# Designing a helical minibinder for a PaaI family thioesterase

The site on this PaaI family thioesterase from the Terrabacteria group poses a mixed chemical problem. Its strands display hydrophobic side chains close to arginines and an aspartate, and a polar loop runs alongside. A binder has to cover the greasy surface without stripping water from charged groups that it cannot partner.

Target sequence: MRDVEESRRSGMWANLGARLTSEEEGLATVEACLTVERHGFSAGGAPFVHGGALAALADMAVASAAMTLAGPDQTIATVDLRVEYLRSATPGRLIADAQVRQRTNRLCFAQASVRQEDGTLVVEARSVLAYVRSPET

Starting binder, 80 residues: SSSFSFESEEESEERKKERDELLEKLDELYDQLWDMMERIRRNGGGNEGDEEEERELWEQLRELIREPEEMLDKEEEEEQ

The two are predicted to dock like this:
């Protein structure tokens, strides 16, 4: 389906520098190299990643995982995203791993963890997504 | 009791039934919400009655979607 691949080349994916690096049924990994210039700030001479960028990465991951279970005529829309910021993140490669926890006919309950390249957990997220009918292609 | 790690089949089936009923309610609620959102979108914003109904449906959904997450958290803790 062109719509899924085209969405992943949208402005937000490109602006974040995000790529889907792995997917299986109900699972997805999205990675991005986040920079202080585009996605962060400096405080006290140290660089940090903005929480909004981490939330976007988590959202992309849970949406990708939910999309693996979508029917051929379905796409997804996020209903709810809740993010817990556990530790400050520094610029570099961030990895979001997402999994679907429960699916119904209409909804998907998913979670994601965002880690720095060294494995430090910086974000935990939970999301509810809806499966909606794709426009005709 | 705890050394057996045994839950009756009746208790397990009751929990599954409660979860399935909640999930079915959520599916129905989202169907109503989707139909309302589509009606409002087609009408360029809808009327005040439609917008109030949409807000009420969103409130109901927001309150109910947390329960399945709590159930899943509990189940995952018990499996560990």
């Amino acid at each position: 389906m062109r719509d899924v691949e085209e969405s992943r080349r949208s402005g937000m994916w490109a602006n974040l520098g995000a790529r889907l690096t792995s997917e299986e049924e109900g699972l997805a990994t999205v990675e991005a190299c986040l920079t202080v210039e585009r996605h962060g700030f400096s405080a006290g001479g140290a660089p940090f990643v903005h929480g909004g960028a981490l939330a976007a990465l988590a959202d992309m991951a849970v949406a990708s995982a939910a999309m693996t279970l979508a029917g051929p005529d379905q796409t997804i829309a996020t209903v709810d995203l809740r993010v817990e910021y556990l530790r400050s993140a520094t610029p570099g490669r961030l990895i979001a791993d997402a999994q679907v926890r429960q699916r119904t006919n209409r909804l998907c309950f998913a979670q994601a963890s965002v880690r720095q390249e060294d494995g430090t957990l910086v974000v935990e997220a939970r999301s509810v997504l809806a499966y909606v009918r794709s426009p005709e292609t | 009791s705890s050394s057996f790690s045994f839950e009756s089949e009746e208790e397990s089936e009751e929990r599954k039934k409660e979860r399935d009923e909640l999930l079915e309610k959520l599916d129905e609620l989202y169907d109503q919400l989707w139909d309302m959102m589509e009606r409002i979108r087609r009408n360029g914003g809808g009327n005040e009655g439609d917008e109030e109904e949409e807000r009420e449906l969103w409130e109901q959904l927001r309150e109910l979607i947390r329960e399945p997450e709590e159930m899943l958290d509990k189940e995952e803790e018990e499996e560990q």

All structures and binding outcomes here are computed, and none is measured. Each step mutates the baseline, the best design so far. Mutations are always in the binder, and any residue numbered 79 or above belongs to the target.

## The two helices over the sheet

Step 1, D50L, is predicted to weaken binding. Neither Asp nor Leu at this helix 2 position makes steady contact with the target, so the contacts do not explain the loss.

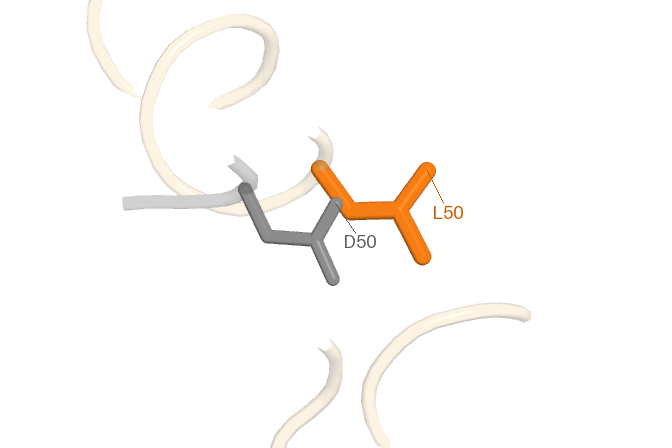
D50L, with the old side chain in gray and the new in orange; target residues, blue in these close-ups, are too distant to be drawn. Only one of the repeated predictions is pictured each time, with dashes for its possible hydrogen bonds; the text counts only contacts that most of the models share.

In step 2, L72A+E76S, the modelled interaction gets much weaker. In the baseline, Leu72 of helix 2 rests against the target's Arg101 and Gln102, while Glu76 forms a salt bridge with Arg101. The mutations remove bulk and charge together, so either could be responsible. The variant cannot be placed reliably, leaving its contacts unknown.

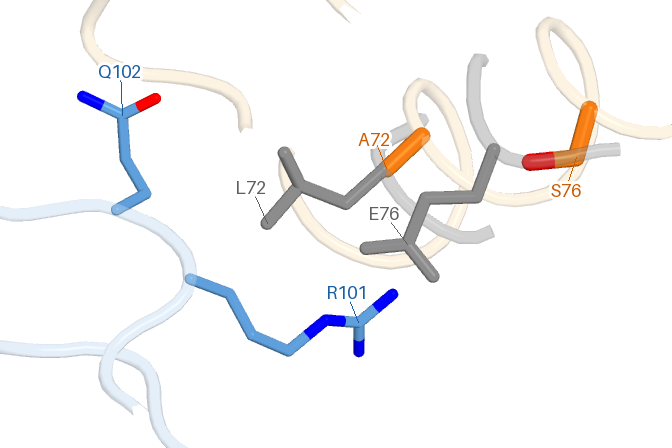
L72A+E76S laid onto the earlier design's pose, with target Arg101 and Gln102.

Step 3, Y30K, is predicted to diminish binding sharply, and again the binding geometry is uncertain. Tyr30 of helix 1 covers the target's Leu107 and Ala130. Lysine probably suits this patch poorly, replacing a broad ring with a flexible chain and a positive charge near Arg106.

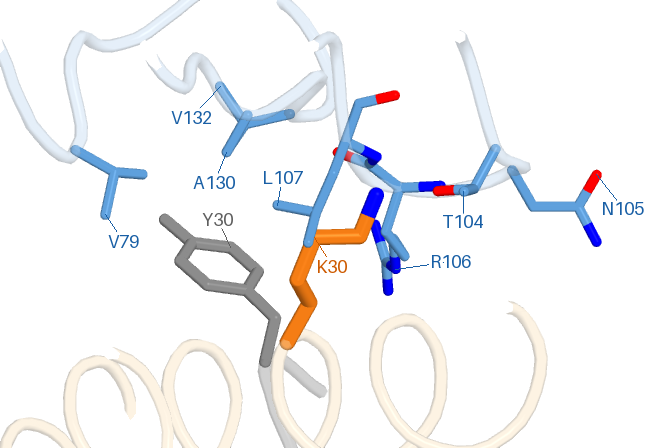
Y30K laid onto the earlier design's pose, with target residues including Arg106, Leu107 and Ala130.

With Y30V+W58F in step 4, the modelled interaction gets weaker. Val30 touches the target's Arg106 and Leu107 but does not reach Ala130, and Phe58 in helix 2 loses the contact Trp58 makes with Val79. Binder Leu26 gains contact with Leu107, but Glu69 comes near the like-charged Asp80. Reduced hydrophobic coverage is a plausible cause, though the two mutations cannot be separated.

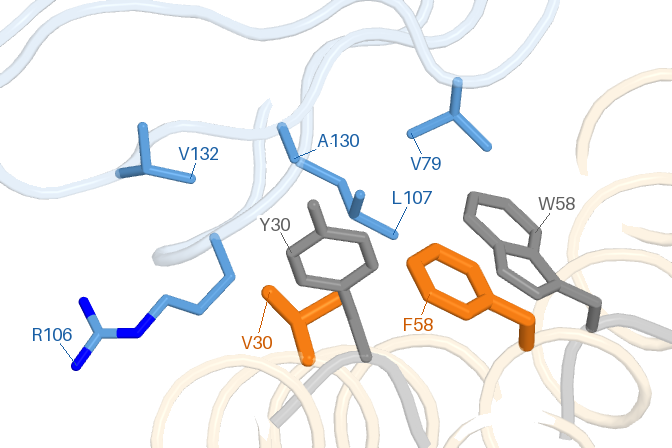
Y30V+W58F with target Val79, Arg106, Leu107, Ala130 and Val132.

## Among the target's arginines

Step 5, E69N, is predicted to strengthen binding. Glu69 in helix 2 forms a salt bridge with the target's Arg82 and leans on Arg126. Asn69 gives up the bridge, keeps Arg126, meets Phe109, and hydrogen-bonds to Arg101 and the backbone of Ser127. A neutral side chain may settle against the sheet more easily than a carboxylate, which is costly to dehydrate. E69N enters the baseline.

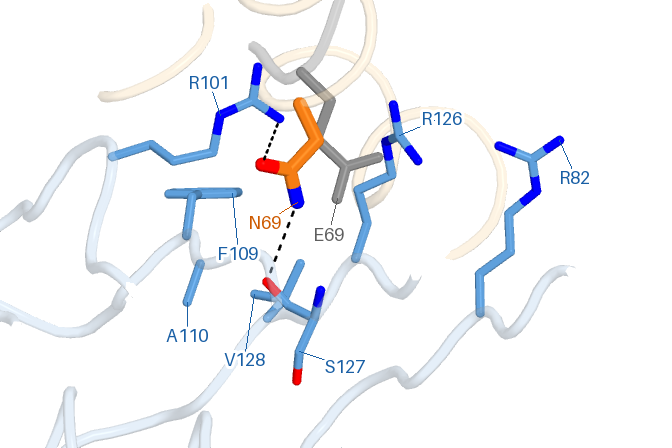
E69N with target residues including Arg82, Arg101, Phe109, Arg126 and Ser127.

Step 6, R66E+D73E, is predicted to weaken binding greatly, and no dependable pose emerges. In the baseline's helix 2, Arg66 pairs with the target's Asp80 while lying near the like-charged Arg82, and Asp73 bridges Arg101 and Arg126. Reversing one charge or lengthening the other side chain could upset this network.

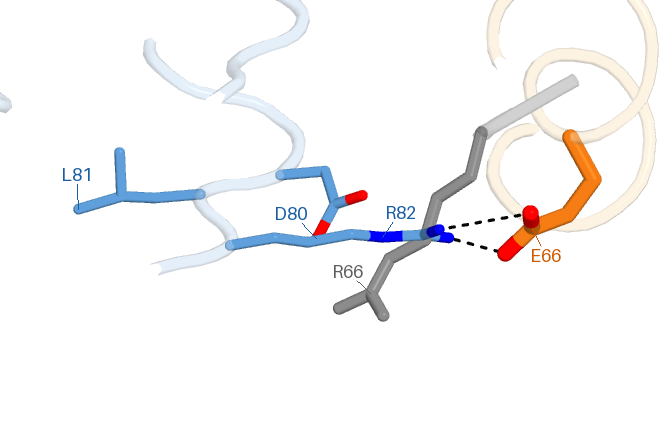
R66E with target Asp80, Leu81 and Arg82.

The modelled interaction gets stronger in step 7, S1N+N69W. Trp69 trades the asparagine's hydrogen bonds for broad contact with the target's Arg101, Phe109, Ala110, Gln111 and Arg126. Binder Leu72 also gains a backbone hydrogen bond to Arg101 and contact with Gln102. An indole is well suited to lying against both aromatic rings and arginines. Residue 1 has no steady target contact in either form, so Trp69 is the likelier cause, though it is not tested alone. Both mutations are carried forward.

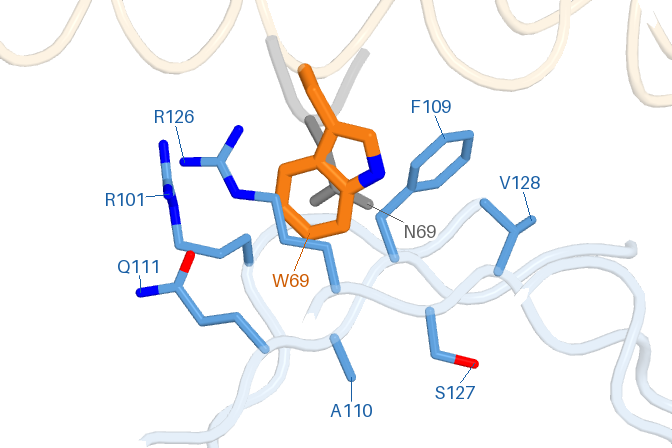
N69W with target residues including Arg101, Phe109, Ala110, Gln111 and Arg126.

Step 8, D31M+D73E, is predicted to diminish binding severely. Met31 in helix 1 still touches the target's Arg106 but cannot form the salt bridge of Asp31. Glu73 keeps the bridge to Arg126 and loses the one to Arg101, and binder Arg66 lets go of Asp80. D73E has now appeared in two large predicted losses, which casts suspicion on it without isolating it.

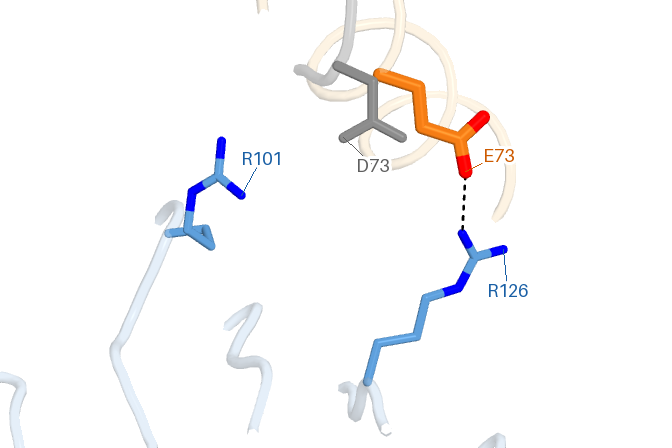
D73E with target Arg101 and Arg126.

Step 9, D31S, leaves predicted binding essentially unchanged. Ser31 only grazes the target's Arg106, while binder Asp27 gains some contact with Thr104. The salt bridge at position 31 thus seems dispensable, suggesting that the loss in step 8 comes from Glu73 or from methionine itself. The baseline keeps Asp31.

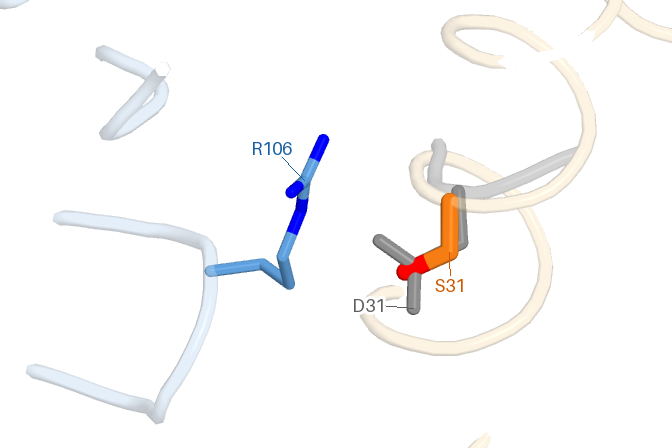
D31S with target Arg106.

## Beside the target's loop and Phe109

In step 10, L23D, the modelled interaction gets far weaker, and the binder's placement becomes uncertain. Leu23 of helix 1 sits against the target's Gln102, Thr104 and Phe109. Aspartate would put a charge among these neutral groups, probably losing water without gaining an ionic partner.

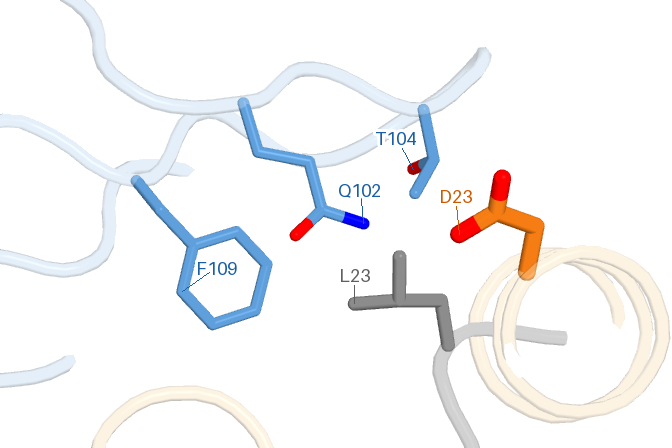
L23D with target Gln102, Thr104 and Phe109.

Step 11, D27N+E76K, is predicted to weaken binding. Like Asp27, Asn27 hydrogen-bonds to the target's Thr104, but its bond to the loop backbone is with Arg106 instead of Asn105. Lys76 replaces a salt bridge with a like charge near Arg101. That repulsion is the simpler explanation, although either mutation may contribute.

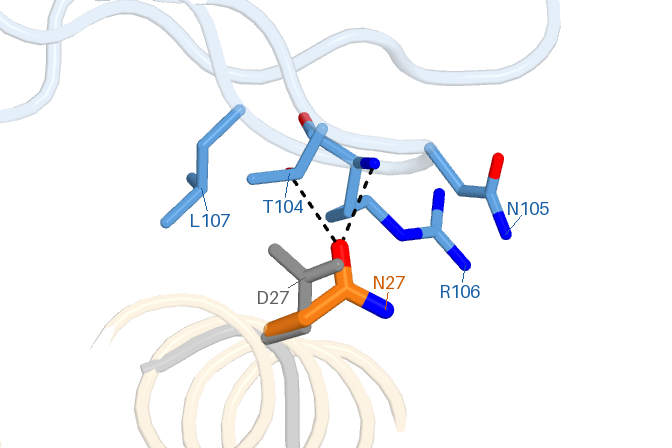
D27N with target Thr104, Asn105, Arg106 and Leu107.

L26H, step 12, is predicted to diminish binding greatly. Leu26 in helix 1 only brushes the target's Leu107 and Phe109, yet the histidine variant has no trustworthy pose. A rigid, polar ring may fit this hydrophobic space badly.

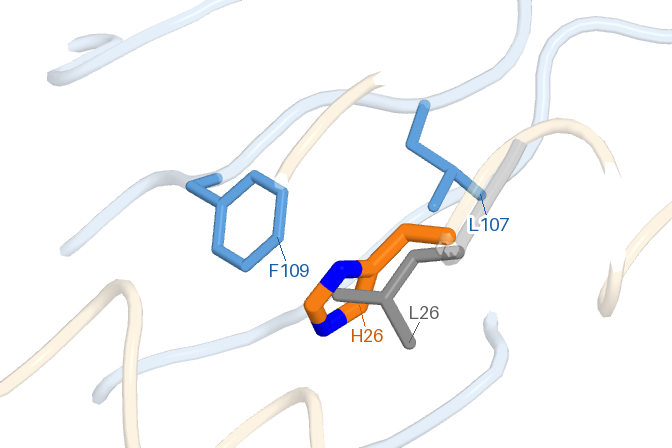
L26H with target Leu107 and Phe109.

The modelled interaction also gets much weaker with L26D in step 13, again without a reliable placement. Aspartate is small and charged, unlike histidine, but both are polar. This suggests that the space facing the target's Leu107 and Phe109 needs a nonpolar occupant, even where direct contact is light.

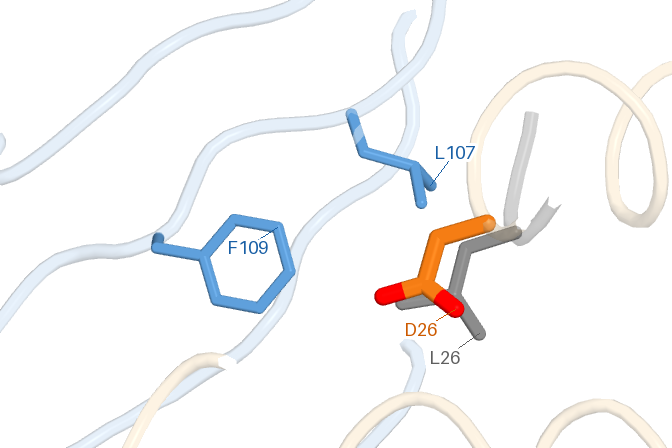
L26D with target Leu107 and Phe109.

Step 14, L23S+P68M, is predicted to boost binding. Ser23 retains only the contact with the target's Thr104. From helix 2, Met68 touches Phe109 as proline does and also reaches Gln102, covering residues that position 23 gives up. Binder Arg19 now meets Gln102, Leu26 closes in on Leu107 and Phe109, and Arg66 leaves Asp80 and Arg82.

A smaller residue at 23 may let helix 1 settle closer, and removing proline may steady helix 2, but neither mutation is tested alone. In this company serine is accepted, so the trouble in step 10 is more likely charge than lost bulk. Both mutations join the baseline.

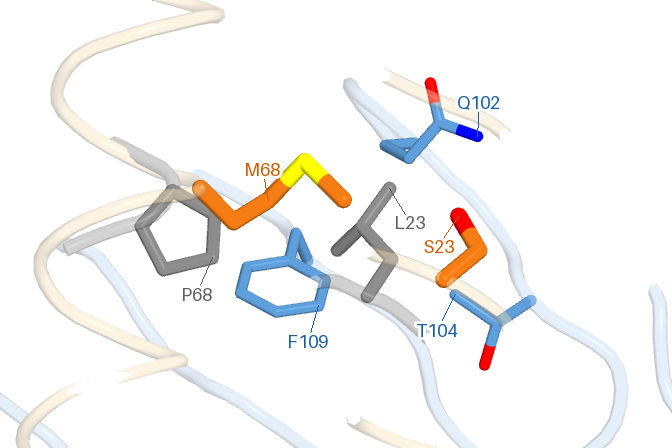
L23S+P68M with target Gln102, Thr104 and Phe109.

## Helix 2 and the outer surface

Step 15, R66D, makes little difference to predicted binding. Arg66 now has no steady target contact, and Asp66 adds a salt bridge with the target's Arg82. An ion pair at the rim competes with water, which may explain why it brings no clear gain. Arg66 stays.

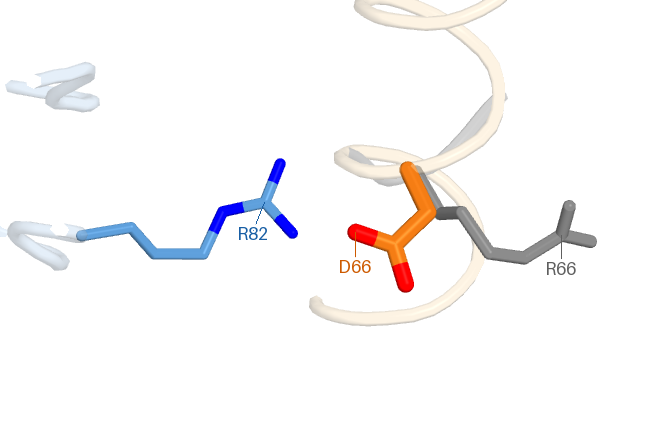
R66D with target Arg82.

With E51I+I65V in step 16, the modelled interaction holds about level. In helix 2, position 51 makes no steady target contact either way, and Val65 meets the target's Phe109 and Val128 just as Ile65 does. Either branched hydrophobic side chain seems to suffice. Neither mutation is kept.

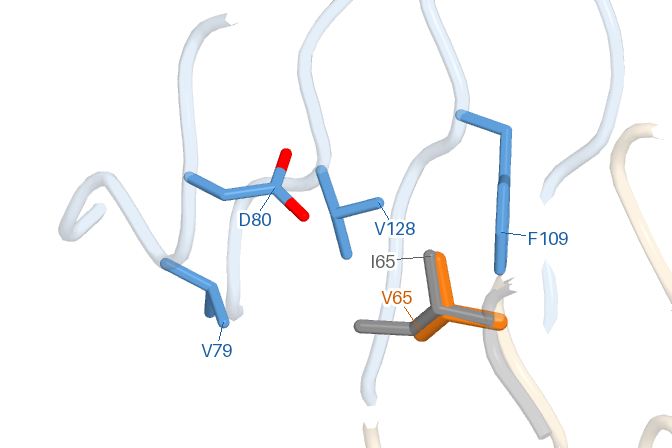
I65V with target Val79, Asp80, Phe109 and Val128.

Predicted binding hardly moves in step 17, S2P+R41A. Position 2 in the binder's terminal loop and position 41 in helix 1 lack steady target contacts before and after. The baseline is unchanged.

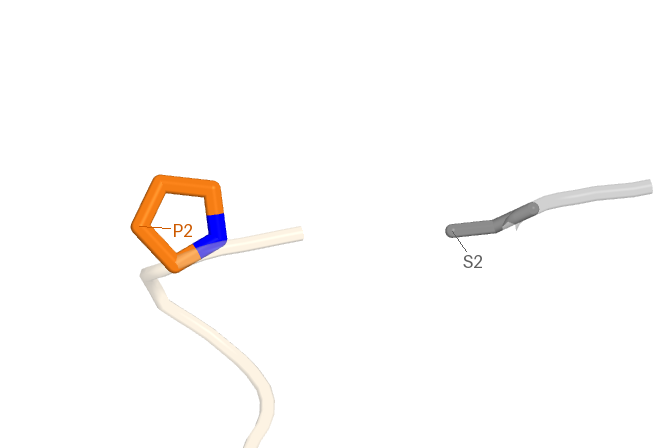
S2P, with the old binder laid onto the new pose and no target residue near enough to draw.

Step 18, R19K+I65V, leaves the modelled interaction much as it is. Lys19 in helix 1 keeps the hydrogen bond to the target's Gln102, though not the arginine's additional packing, and Val65 again preserves its contacts. These conservative mutations appear tolerated but are not adopted.

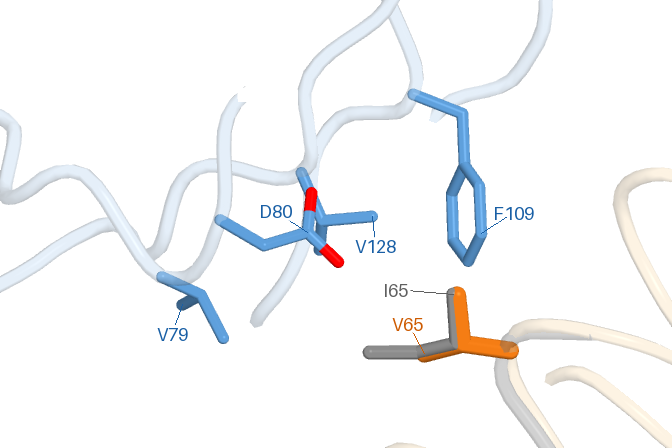
I65V, from the R19K+I65V variant, with target Val79, Asp80, Phe109 and Val128.

Step 19, R39K, has no appreciable effect on predicted binding. It preserves the charge at a helix 1 position with no steady target contact, and the baseline stands.

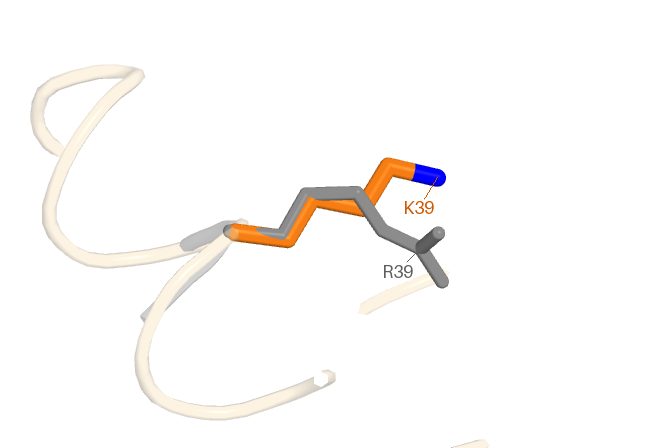
R39K, with no target residue close enough to be drawn.

## The whole interface

The best design is the baseline from step 14, carrying S1N+L23S+P68M+N69W, with Asn69 as an intermediate on the way to tryptophan. It is predicted to bind far more strongly than the starting design, and its interface is modelled with confidence.

Final binder: NSSFSFESEEESEERKKERDELSEKLDELYDQLWDMMERIRRNGGGNEGDEEEERELWEQLRELIREMWEMLDKEEEEEQ

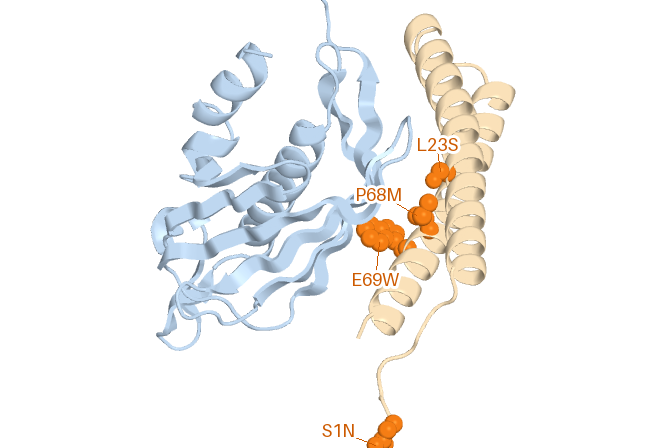
The final complex, with the target in pale blue, the binder in pale orange and side chains that differ from the start as orange spheres.

The predictions favor continuous hydrophobic cover over the target's strands. Binder Leu26 faces Leu107 and Phe109, Tyr30 spans Val79, Leu107 and Ala130, and Ile or Val at 65 meets Phe109 and Val128. Trp58 against Val79 and Leu72 against Arg101 and Gln102 are changed only in pairs, and Trp34 against Val132 is untested, so their individual worth is less certain. Position 69 does best with a large neutral aromatic beside Phe109 and Arg126, and a small Ser23 works together with Met68.

Around this core, the predictions favor keeping Asp27 to hydrogen-bond with the target's loop, Asp73 for Arg126 and Glu76 for Arg101, although this evidence also comes from paired mutations. Salt bridges from positions 31 and 66 appear optional. The changes to avoid are polar residues at 26, aspartate at 23, lysine at 30 and, more tentatively, glutamate at 73 or a positive charge facing the target's Arg101.